Reshaping an antibody against a metal-sulfur cluster assembly factor

The target, a metal-sulfur cluster assembly factor or one domain of it: MQPADIPTALKHRLQRIEDPEMGLSILDLGLIYGFEEKDNAVRLTMTLTSPTCPMGGLITDQVEEALAACFPGKPTEVVVTFDPPWTPERMTDDAF

The starting antibody Fv: VH: QVQLVQSGAEVKKPGSSVKVSCKASGYNFDINFLNWVRQAPGQGLEWMGRVFADIGYTDYAEKFKKRVTITADKSTSTAYMELSSLRSEDTAVYYCARLLGKSVKQDYWGQGTLVTVSS VL: EIVLTQSPDFQSVTPKEKVTITCSANSAVKYIYWYQQKPDQSPKLWVHGKGQLASGVPSRFSGSGSGTDFTLTINSLEAEDAATYYCHHRSKYGYTFGGGTKVEIK

Here is the predicted structure of the unmutated complex.
């Protein structure tokens, strides 16, 4: 699933979430791998720029808050994966 | 706080190679692109390439990609630019630079390294 | 591959007058950055890709344009503005600079 499949309201909130070390939006970095809305539940699959990113918890907490805001009353889940690992090729032109 | 400190000036003969170093401090070197830009005397700026140190990812300008190798050593936060088969037109100041994206953050440039290629 | 063509290569301008520098891309780009460089110095970011001035840049500078055509304007030239100005493009595929425009005080 591509970032363009994300609901507009969620995309706007995610755009404001930045990786504090790179100073770029997680959307501009291409950290979102997928989004699913199934059985009245929501799952967002994402990555981080590194498995040892010290700011990973801060970023994922903000993503969870964005999901909760956009889907009140629904179960939400943020899945972090490094398969495939992130590379700079995932960055969008808006990152530059 | 952010600093990019480059190795000293070099004089080289045509046909040889040069390796310029750039030591970074004051930011997370591994996850930020480091760029190499050169400027021949009286000429404009030329982007040569960049490295993303964490995974060794590189991009090179088409003009240079057959002669330039950009590397990084994460343990010392140091990037290297090696240019081979030097010619007189390679005489230039070589800069390393942290060129950030669309945000209002400040770019950071090294002091430059003069490489003179003469017979 | 993006190619940036600047015009003019050189301007000699009377103090307090307007300077206009153009940058044309060979295909549409989202953002153009501008750099100022004085002799024997590293280039300095001057105008960000969205037109915002870098820290410390006087308000007499402005960047504008879209698509393939972009402009840097100095609405009232000061002596300290004598420098060479470069347009610059950044993308996920690489970076490029325009050829530069040298601005001098007449």
């Amino acid at each position: 699933m591509q970032p363009a499949d994300i609901p507009t309201a969620l995309k706007h909130r995610l755009q404001r979430i930045e990786d504090p070390e790179m100073g770029l939006s997680i959307l501009d970095l291409g950290l979102i791998y997928g989004f699913e809305e199934k059985d009245n539940a929501v799952r967002l699959t994402m990555t981080l720029t590194s498995p040892t990113c010290p700011m990973g918890g801060l970023i994922t907490d903000q993503v969870e808050e964005a999901l909760a805001a956009c889907f009140p009353g629904k179960p939400t889940e943020v899945v972090v994966t490094f398969d495939p690992p992130w590379t700079p090729e995932r960055m969008t032109d808006d990152a530059f | 706080q952010v600093q990019l400190v480059q190795s000293g000036a070099e004089v080289k003969k045509p046909g040889s190679s040069v390796k310029v170093s750039c030591k970074a401090s004051g930011y997370n070197f591994d996850i930020n692109f480091l760029n190499w830009v050169r400027q021949a005397p009286g000429q404009g700026l030329e982007w040569m390439g960049r490295v993303f140190a964490d995974i060794g990812y590189t991009d090179y300008a088409e003009k240079f990609k057959k002669r330039v190798t950009i590397t990084a050593d994460k343990s010392t936060s140091t990037a290297y630019m090696e240019l081979s088969s030097l010619r007189s037109e390679d005489t230039a100041v070589y800069y390393c630079a942290r060129l950030l994206g669309k945000s209002v953050k400040q770019d950071y440039w090294g002091q430059g390294t003069l490489v003179t290629v003469s017979s | 591959e993006i190619v940036l063509t600047q015009s003019p290569d050189f301007q000699s301008v009377t103090p307090k007058e307007k300077v206009t520098i153009t940058c044309s891309a060979n295909s549409a780009v989202k953002y153009i950055y501008w750099y100022q460089q004085k002799p024997d110095q590293s280039p300095k970011l001057w105008v960000h890709g969205k037109g915002q001035l870098a820290s410390g840049v006087p308000s007499r500078f402005s960047g504008s344009g879209s698509g393939t055509d972009f402009t840097l304007t100095i609405n009232s030239l000061e002596a300290e503005d004598a420098a060479t100005y470069y347009c610059h493009h950044r993308s996920k595929y690489g970076y490029t600079f325009g050829g530069g425009t040298k601005v001098e005080i007449k």

The site spanned the target's loop around Glu21 and Met22 and the stretch from Trp86 to the final residue, Phe96. Heavy-chain aromatics met Pro88, light-chain residues gathered around Phe96, and lysines paired with Asp28 and Asp94.

Antibody residues are marked HC (heavy chain) or LC (light chain), and unmarked residues belong to the target. Numbering is sequential along each chain. All structures and outcomes here were computed, and no affinity was measured. Each design was built on and compared with the baseline, the best design up to that point.

The first design was HC I55V + G101L. HC Ile55 had rested on Thr87, while HC Gly101 only grazed Ala95 and Phe96. The pair was predicted to help binding and became the baseline. The valine merely brushed Pro88, but the leucine reached Leu24, Met91 and Phe96, and HC Arg50 also met Phe96. Filling hydrophobic space is a plausible reason, though neither replacement was tried alone.

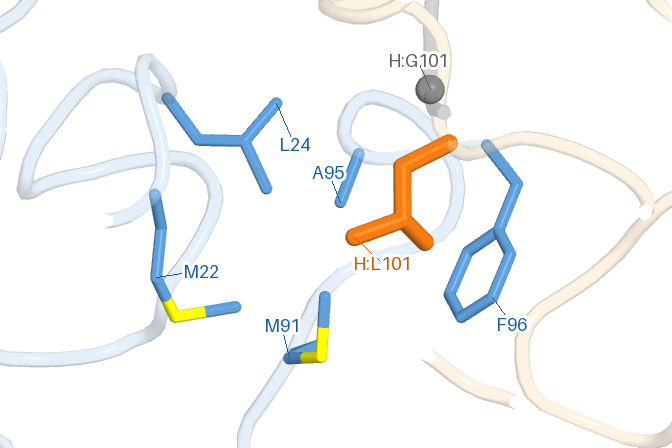
HC G101L near Leu24, Met91 and Phe96, with the old side chain gray, the new one orange and the target blue. Each close-up shows one of several predicted models, with close polar atoms joined by dashes; only those that persist from model to model count as bonds in the text.

HC Y57N replaced a ring that lay against Pro88 and Glu89. It weakened predicted binding. Asparagine kept Pro88 but lost Glu89, suggesting that this position needs a broad side chain to cover both.

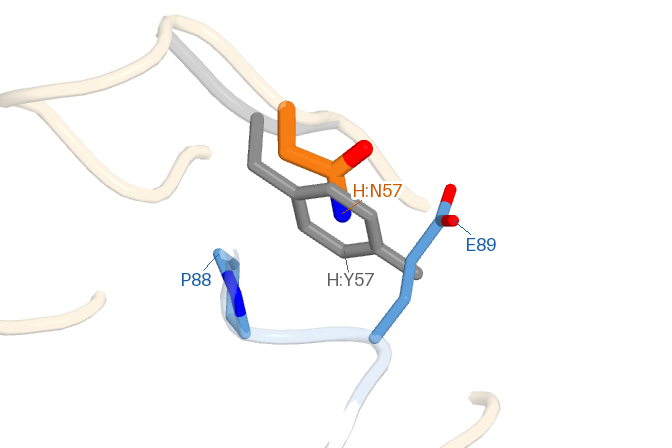
HC Y57N beside Pro88 and Glu89.

HC V104Q changed a CDR-H3 valine with no steady target contact. Swapped into the baseline, it boosted predicted binding and was kept. Glutamine made no steady contact either, and the contacts do not explain the gain.

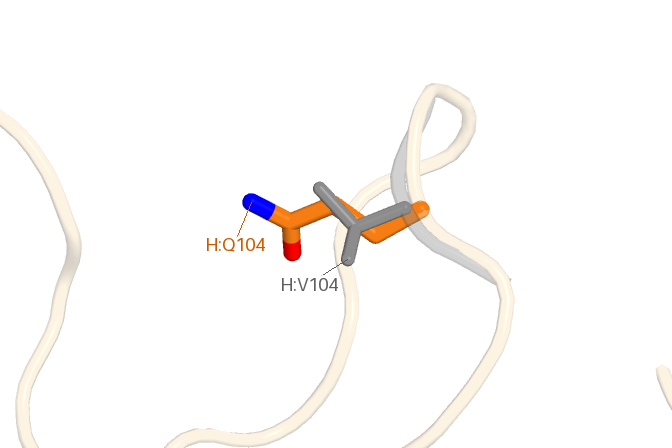
HC V104Q, with no target residue close enough to draw.

Next came HC Y57W + L100A + K102P + S103G. HC Tyr57 covered Pro88 and Glu89, and HC Leu100 had no steady partner. HC Lys102 formed a salt bridge with Asp28 and hydrogen bonds to the Asp94 and Ala95 backbone, while HC Ser103 bonded to the Met22 backbone. Affinity was expected to stay about level, and the baseline stood. Tryptophan covered both of tyrosine's partners, proline traded the polar bonds for packing on Leu24, Ala95 and Phe96, and glycine lost the Met22 bond. Gains and losses may have cancelled.

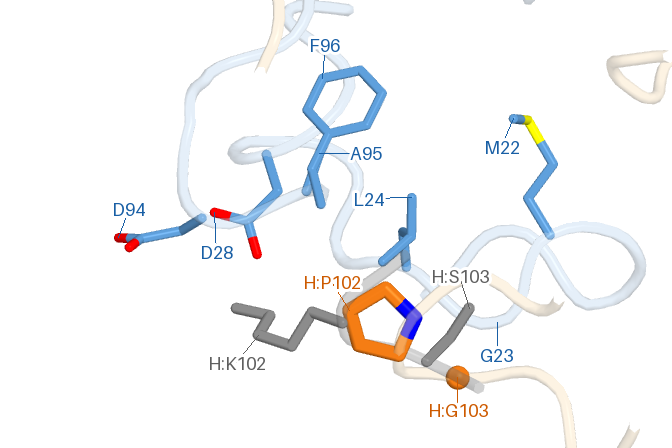
HC K102P + S103G among Met22, Leu24, Asp28, Ala95 and Phe96.

In HC F52V + S103R with LC Y31R + Y33F, the outgoing HC Phe52 had touched Met22, Trp86 and Pro88, and HC Ser103 had held the Met22 backbone. LC Tyr31 skimmed Asp94, and LC Tyr33 bonded to the Phe96 backbone. This variant showed sharply reduced binding in the model. The arginines found salt bridges with Glu18 and Asp94, but valine retained only Pro88, and both original hydrogen bonds vanished. The new charge pairs apparently could not make up for the losses.

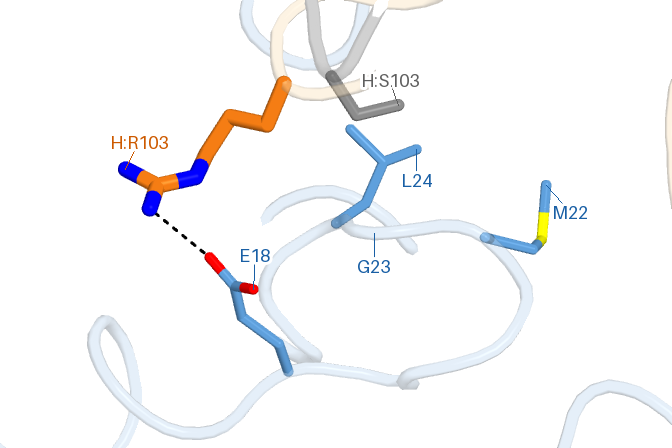
HC S103R with Glu18, Met22, Gly23 and Leu24.

Another design combined HC F33W + Y57T with LC Y33F + Y95E. HC Phe33 had touched Pro88, Met91 and Phe96, HC Tyr57 had covered Pro88 and Glu89, and both LC tyrosines had met Phe96. The set was predicted to be very detrimental. Tryptophan lost Met91, threonine lost Glu89, and both LC positions largely let go of Phe96. Thinner coverage of the target's tail probably hurt, though no single replacement can be blamed.

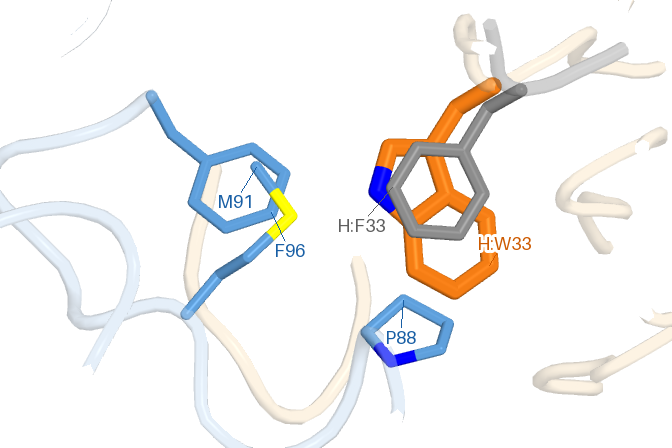
HC F33W against Pro88, Met91 and Phe96.

HC I31V + F52Y + S103D with LC S91N followed. HC Ile31 had leaned on Glu21, HC Phe52 and HC Ser103 both engaged Met22, and LC Ser91 grazed Asp93 and Phe96. The combination greatly hindered predicted binding. Valine and asparagine behaved like their predecessors, but tyrosine lost Met22 and aspartate made no steady contact. Although HC Gln104 picked up a bond to the Met22 backbone, the hold on that loop may have suffered.

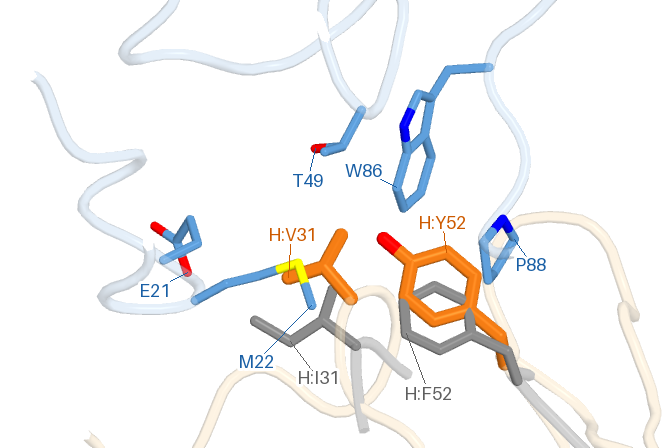
HC F52Y + I31V near Glu21, Met22, Trp86 and Pro88.

Then came HC Y57W + K102M with LC Y33D + S91N. HC Tyr57 lay over Pro88 and Glu89, HC Lys102 engaged Asp28, Asp94 and Ala95, LC Tyr33 bonded to Phe96, and LC Ser91 was marginal. The set improved predicted binding and became the baseline. Tryptophan kept both contacts. Methionine gave up the salt bridge but preserved the main-chain bond to Ala95 and packed against Ala95 and Phe96. The aspartate had no steady partner, yet LC Tyr31 took over bonding to the Phe96 backbone, and LC Lys92 packed on Phe96. A closer fit around that residue may explain the shared gain.

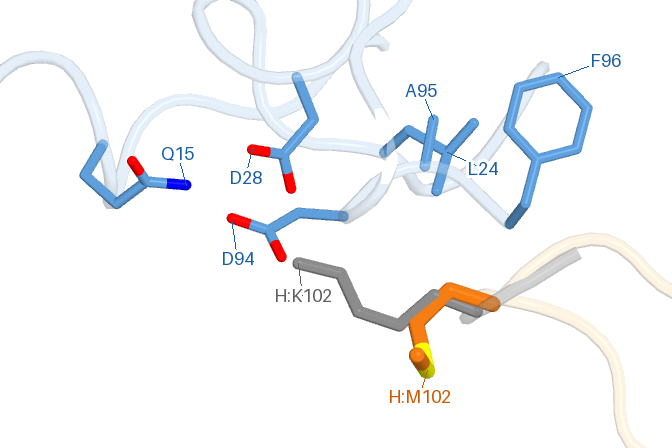
HC K102M near Asp28, Asp94, Ala95 and Phe96.

HC N28P + R50H + F52Q with LC K92V replaced the peripheral HC Asn28, HC Arg50 on Phe96, and HC Phe52 on Met22, Trp86 and Pro88. It also removed LC Lys92, which bonded to Met91 and Asp93 and lay along Thr92 and Phe96. These changes severely impaired predicted binding. No reliable pose emerged, so the new contacts are unknown, but disturbing several supports together may have been too much.

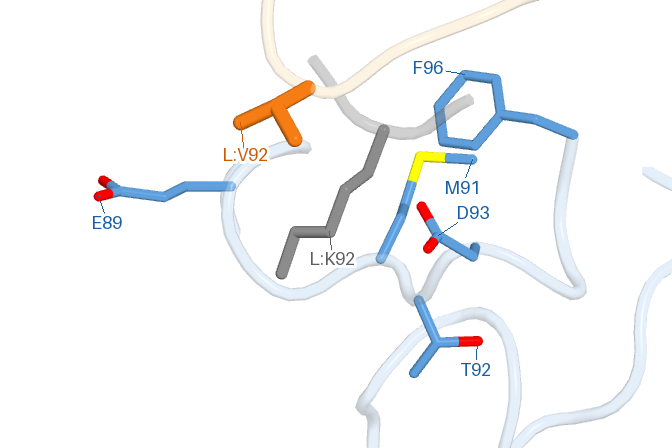
LC K92V laid onto the baseline's pose, near Met91, Thr92, Asp93 and Phe96.

LC Y31R, on its own, replaced the tyrosine now bonded to the Phe96 backbone. Affinity was expected to stay put, and the baseline remained. Arginine made the same bond, suggesting that the ring was dispensable.

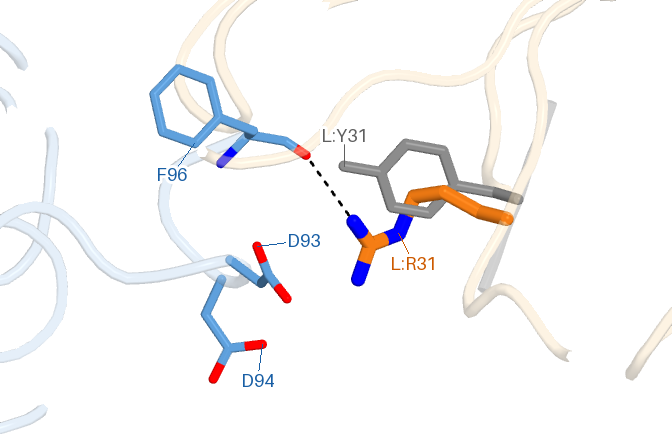
LC Y31R beside Asp93, Asp94 and Phe96.

LC R90Q changed an arginine that packed against Phe96. The variant showed much poorer computed binding. Glutamine still touched Phe96, but the pose shifted, HC Phe33 and HC Arg50 lost that residue, and HC Ile31 lost Glu21. Arginine's length or positive charge may help seat the target's acidic tail.

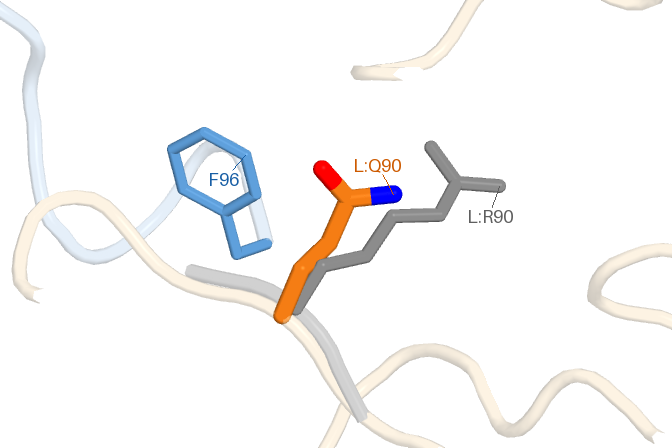
LC R90Q beside Phe96, with the old binder laid onto the new pose.

LC Y31R + R90Q replaced both of those Phe96 partners together. The pair was predicted to be detrimental, though less so than LC R90Q alone. Glutamine still met Phe96, while the new arginine only grazed it. This again pointed to the value of LC Arg90, but the contacts do not explain the milder loss.

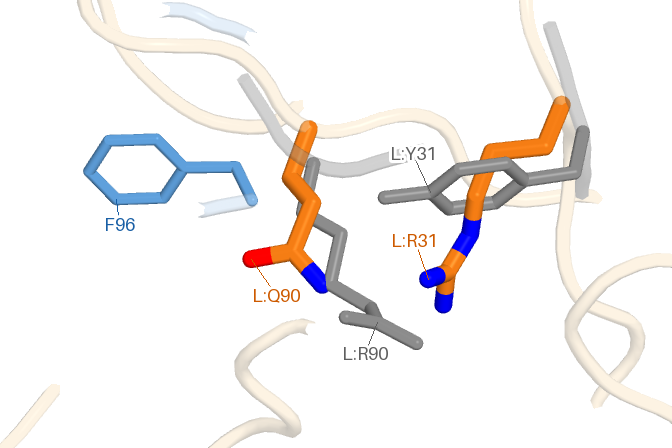
LC R90Q + Y31R around Phe96.

HC M102K restored lysine where methionine had engaged Ala95 and Phe96. For this binder, it was predicted to be neutral, and methionine stayed. The Asp28 salt bridge and Asp94 bond returned, and the main-chain bond to Ala95 persisted. Polar and hydrophobic contacts seemed interchangeable here, so methionine alone probably did not account for the earlier gain.

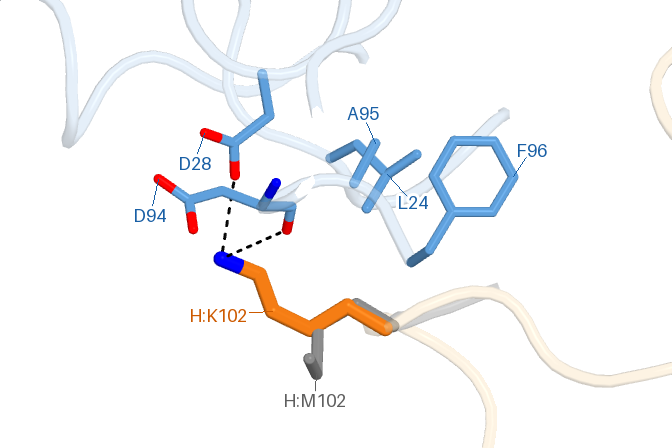
HC M102K with Leu24, Asp28, Asp94, Ala95 and Phe96.

HC D54L with LC K92N replaced an aspartate skimming Thr49 and Ser50 and the lysine lying along Met91 to Phe96. Predicted binding weakened greatly. Leucine settled on Thr49, while asparagine kept the Met91 bond but lost Thr92 and the bond to Asp93. Shortening the lysine beside an acidic stretch is a plausible cause, although the leucine may also have contributed.

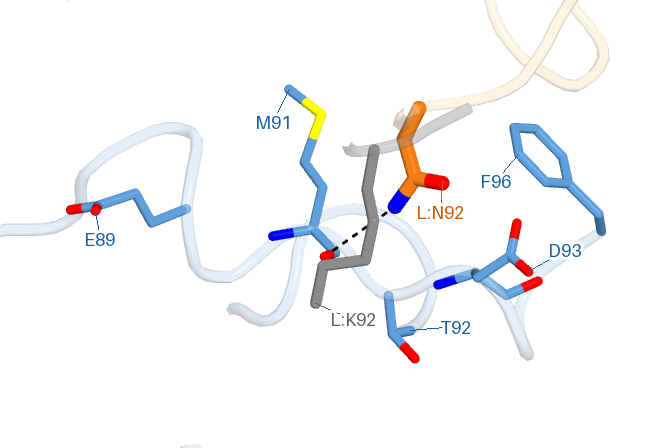
LC K92N along Met91, Thr92, Asp93 and Phe96.

HC S103G with LC K30R changed the serine bonded to Met22 and the lysine paired with Asp94. Together they impaired modelled binding. Glycine made no steady contact, and arginine traded the salt bridge for bonds to the Asp93 and Phe96 backbone. Either loss could matter, though the same glycine had appeared in a neutral design.

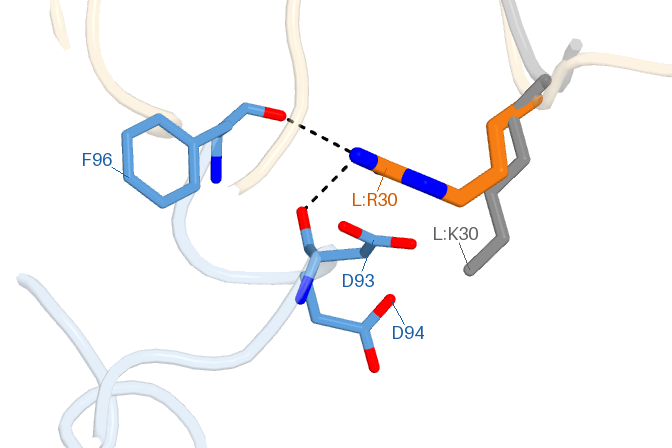
LC K30R near Asp93, Asp94 and Phe96.

HC W57N with LC N91Y replaced the ring over Pro88 and Glu89 and an asparagine grazing Asp93 and Phe96. Affinity was expected to fall steeply. Asparagine at HC position 57 again missed Glu89, the tyrosine stayed marginal, and LC Tyr31 lost its Phe96 bond. This fitted the idea that HC position 57 needs a large ring, without isolating it.

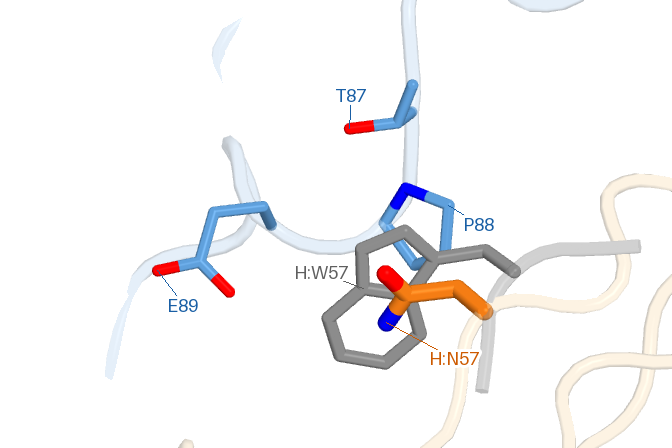
HC W57N beside Thr87, Pro88 and Glu89.

HC N28P + R50K + F52L + L101I altered the asparagine near Glu21, the phenylalanine on Met22, Trp86 and Pro88, and the arginine and leucine against Phe96. The variant showed greatly reduced predicted binding. Isoleucine held Phe96 and added Leu24, but lysine only brushed Phe96, leucine missed Met22, and LC Tyr31 lost its bond. Even conservative replacements appeared to loosen the fit when combined.

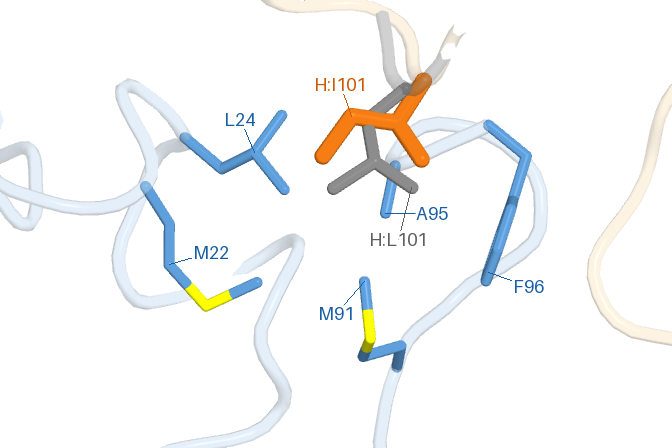
HC L101I near Leu24, Met91 and Phe96.

The best design carried HC I55V + Y57W + G101L + K102M + V104Q and LC Y33D + S91N. It had a confidently modelled interface and was predicted to bind far better than the start: VH: QVQLVQSGAEVKKPGSSVKVSCKASGYNFDINFLNWVRQAPGQGLEWMGRVFADVGWTDYAEKFKKRVTITADKSTSTAYMELSSLRSEDTAVYYCARLLLMSQKQDYWGQGTLVTVSS VL: EIVLTQSPDFQSVTPKEKVTITCSANSAVKYIDWYQQKPDQSPKLWVHGKGQLASGVPSRFSGSGSGTDFTLTINSLEAEDAATYYCHHRNKYGYTFGGGTKVEIK

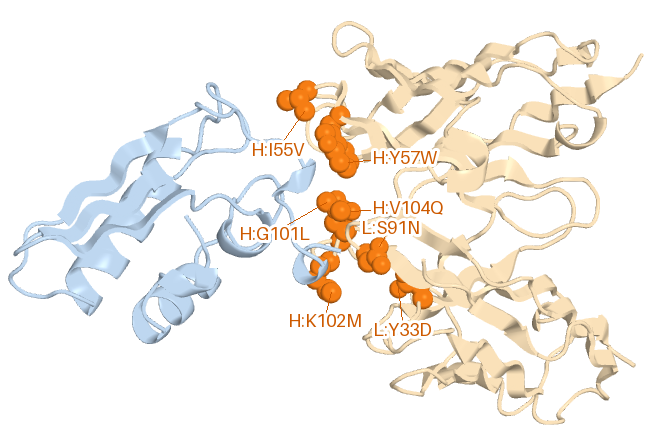
The final complex, with the target pale blue, the binder pale orange and the changed side chains as orange spheres.

The predictions favored a binder that surrounds Phe96, using hydrophobic HC Phe33 and HC Leu101 alongside the long side chains of HC Arg50 and LC Arg90. LC Arg90 had the clearest individual support. Tyrosine or arginine served at LC position 31 to bond to the Phe96 backbone, and methionine or lysine at HC position 102 kept the main-chain bond to Ala95. Over Pro88 and Glu89, HC position 57 favored a large aromatic, and away from the target, HC position 104 favored glutamine over valine.

On evidence from combined replacements only, the predictions also favored keeping HC Phe52 across Met22, Trp86 and Pro88, HC Ser103 at the Met22 backbone, and LC Lys30 and LC Lys92 along the acidic tail. They argued against small polar residues at HC position 57, glutamine at LC position 90, and assuming that an extra salt bridge will improve the fit.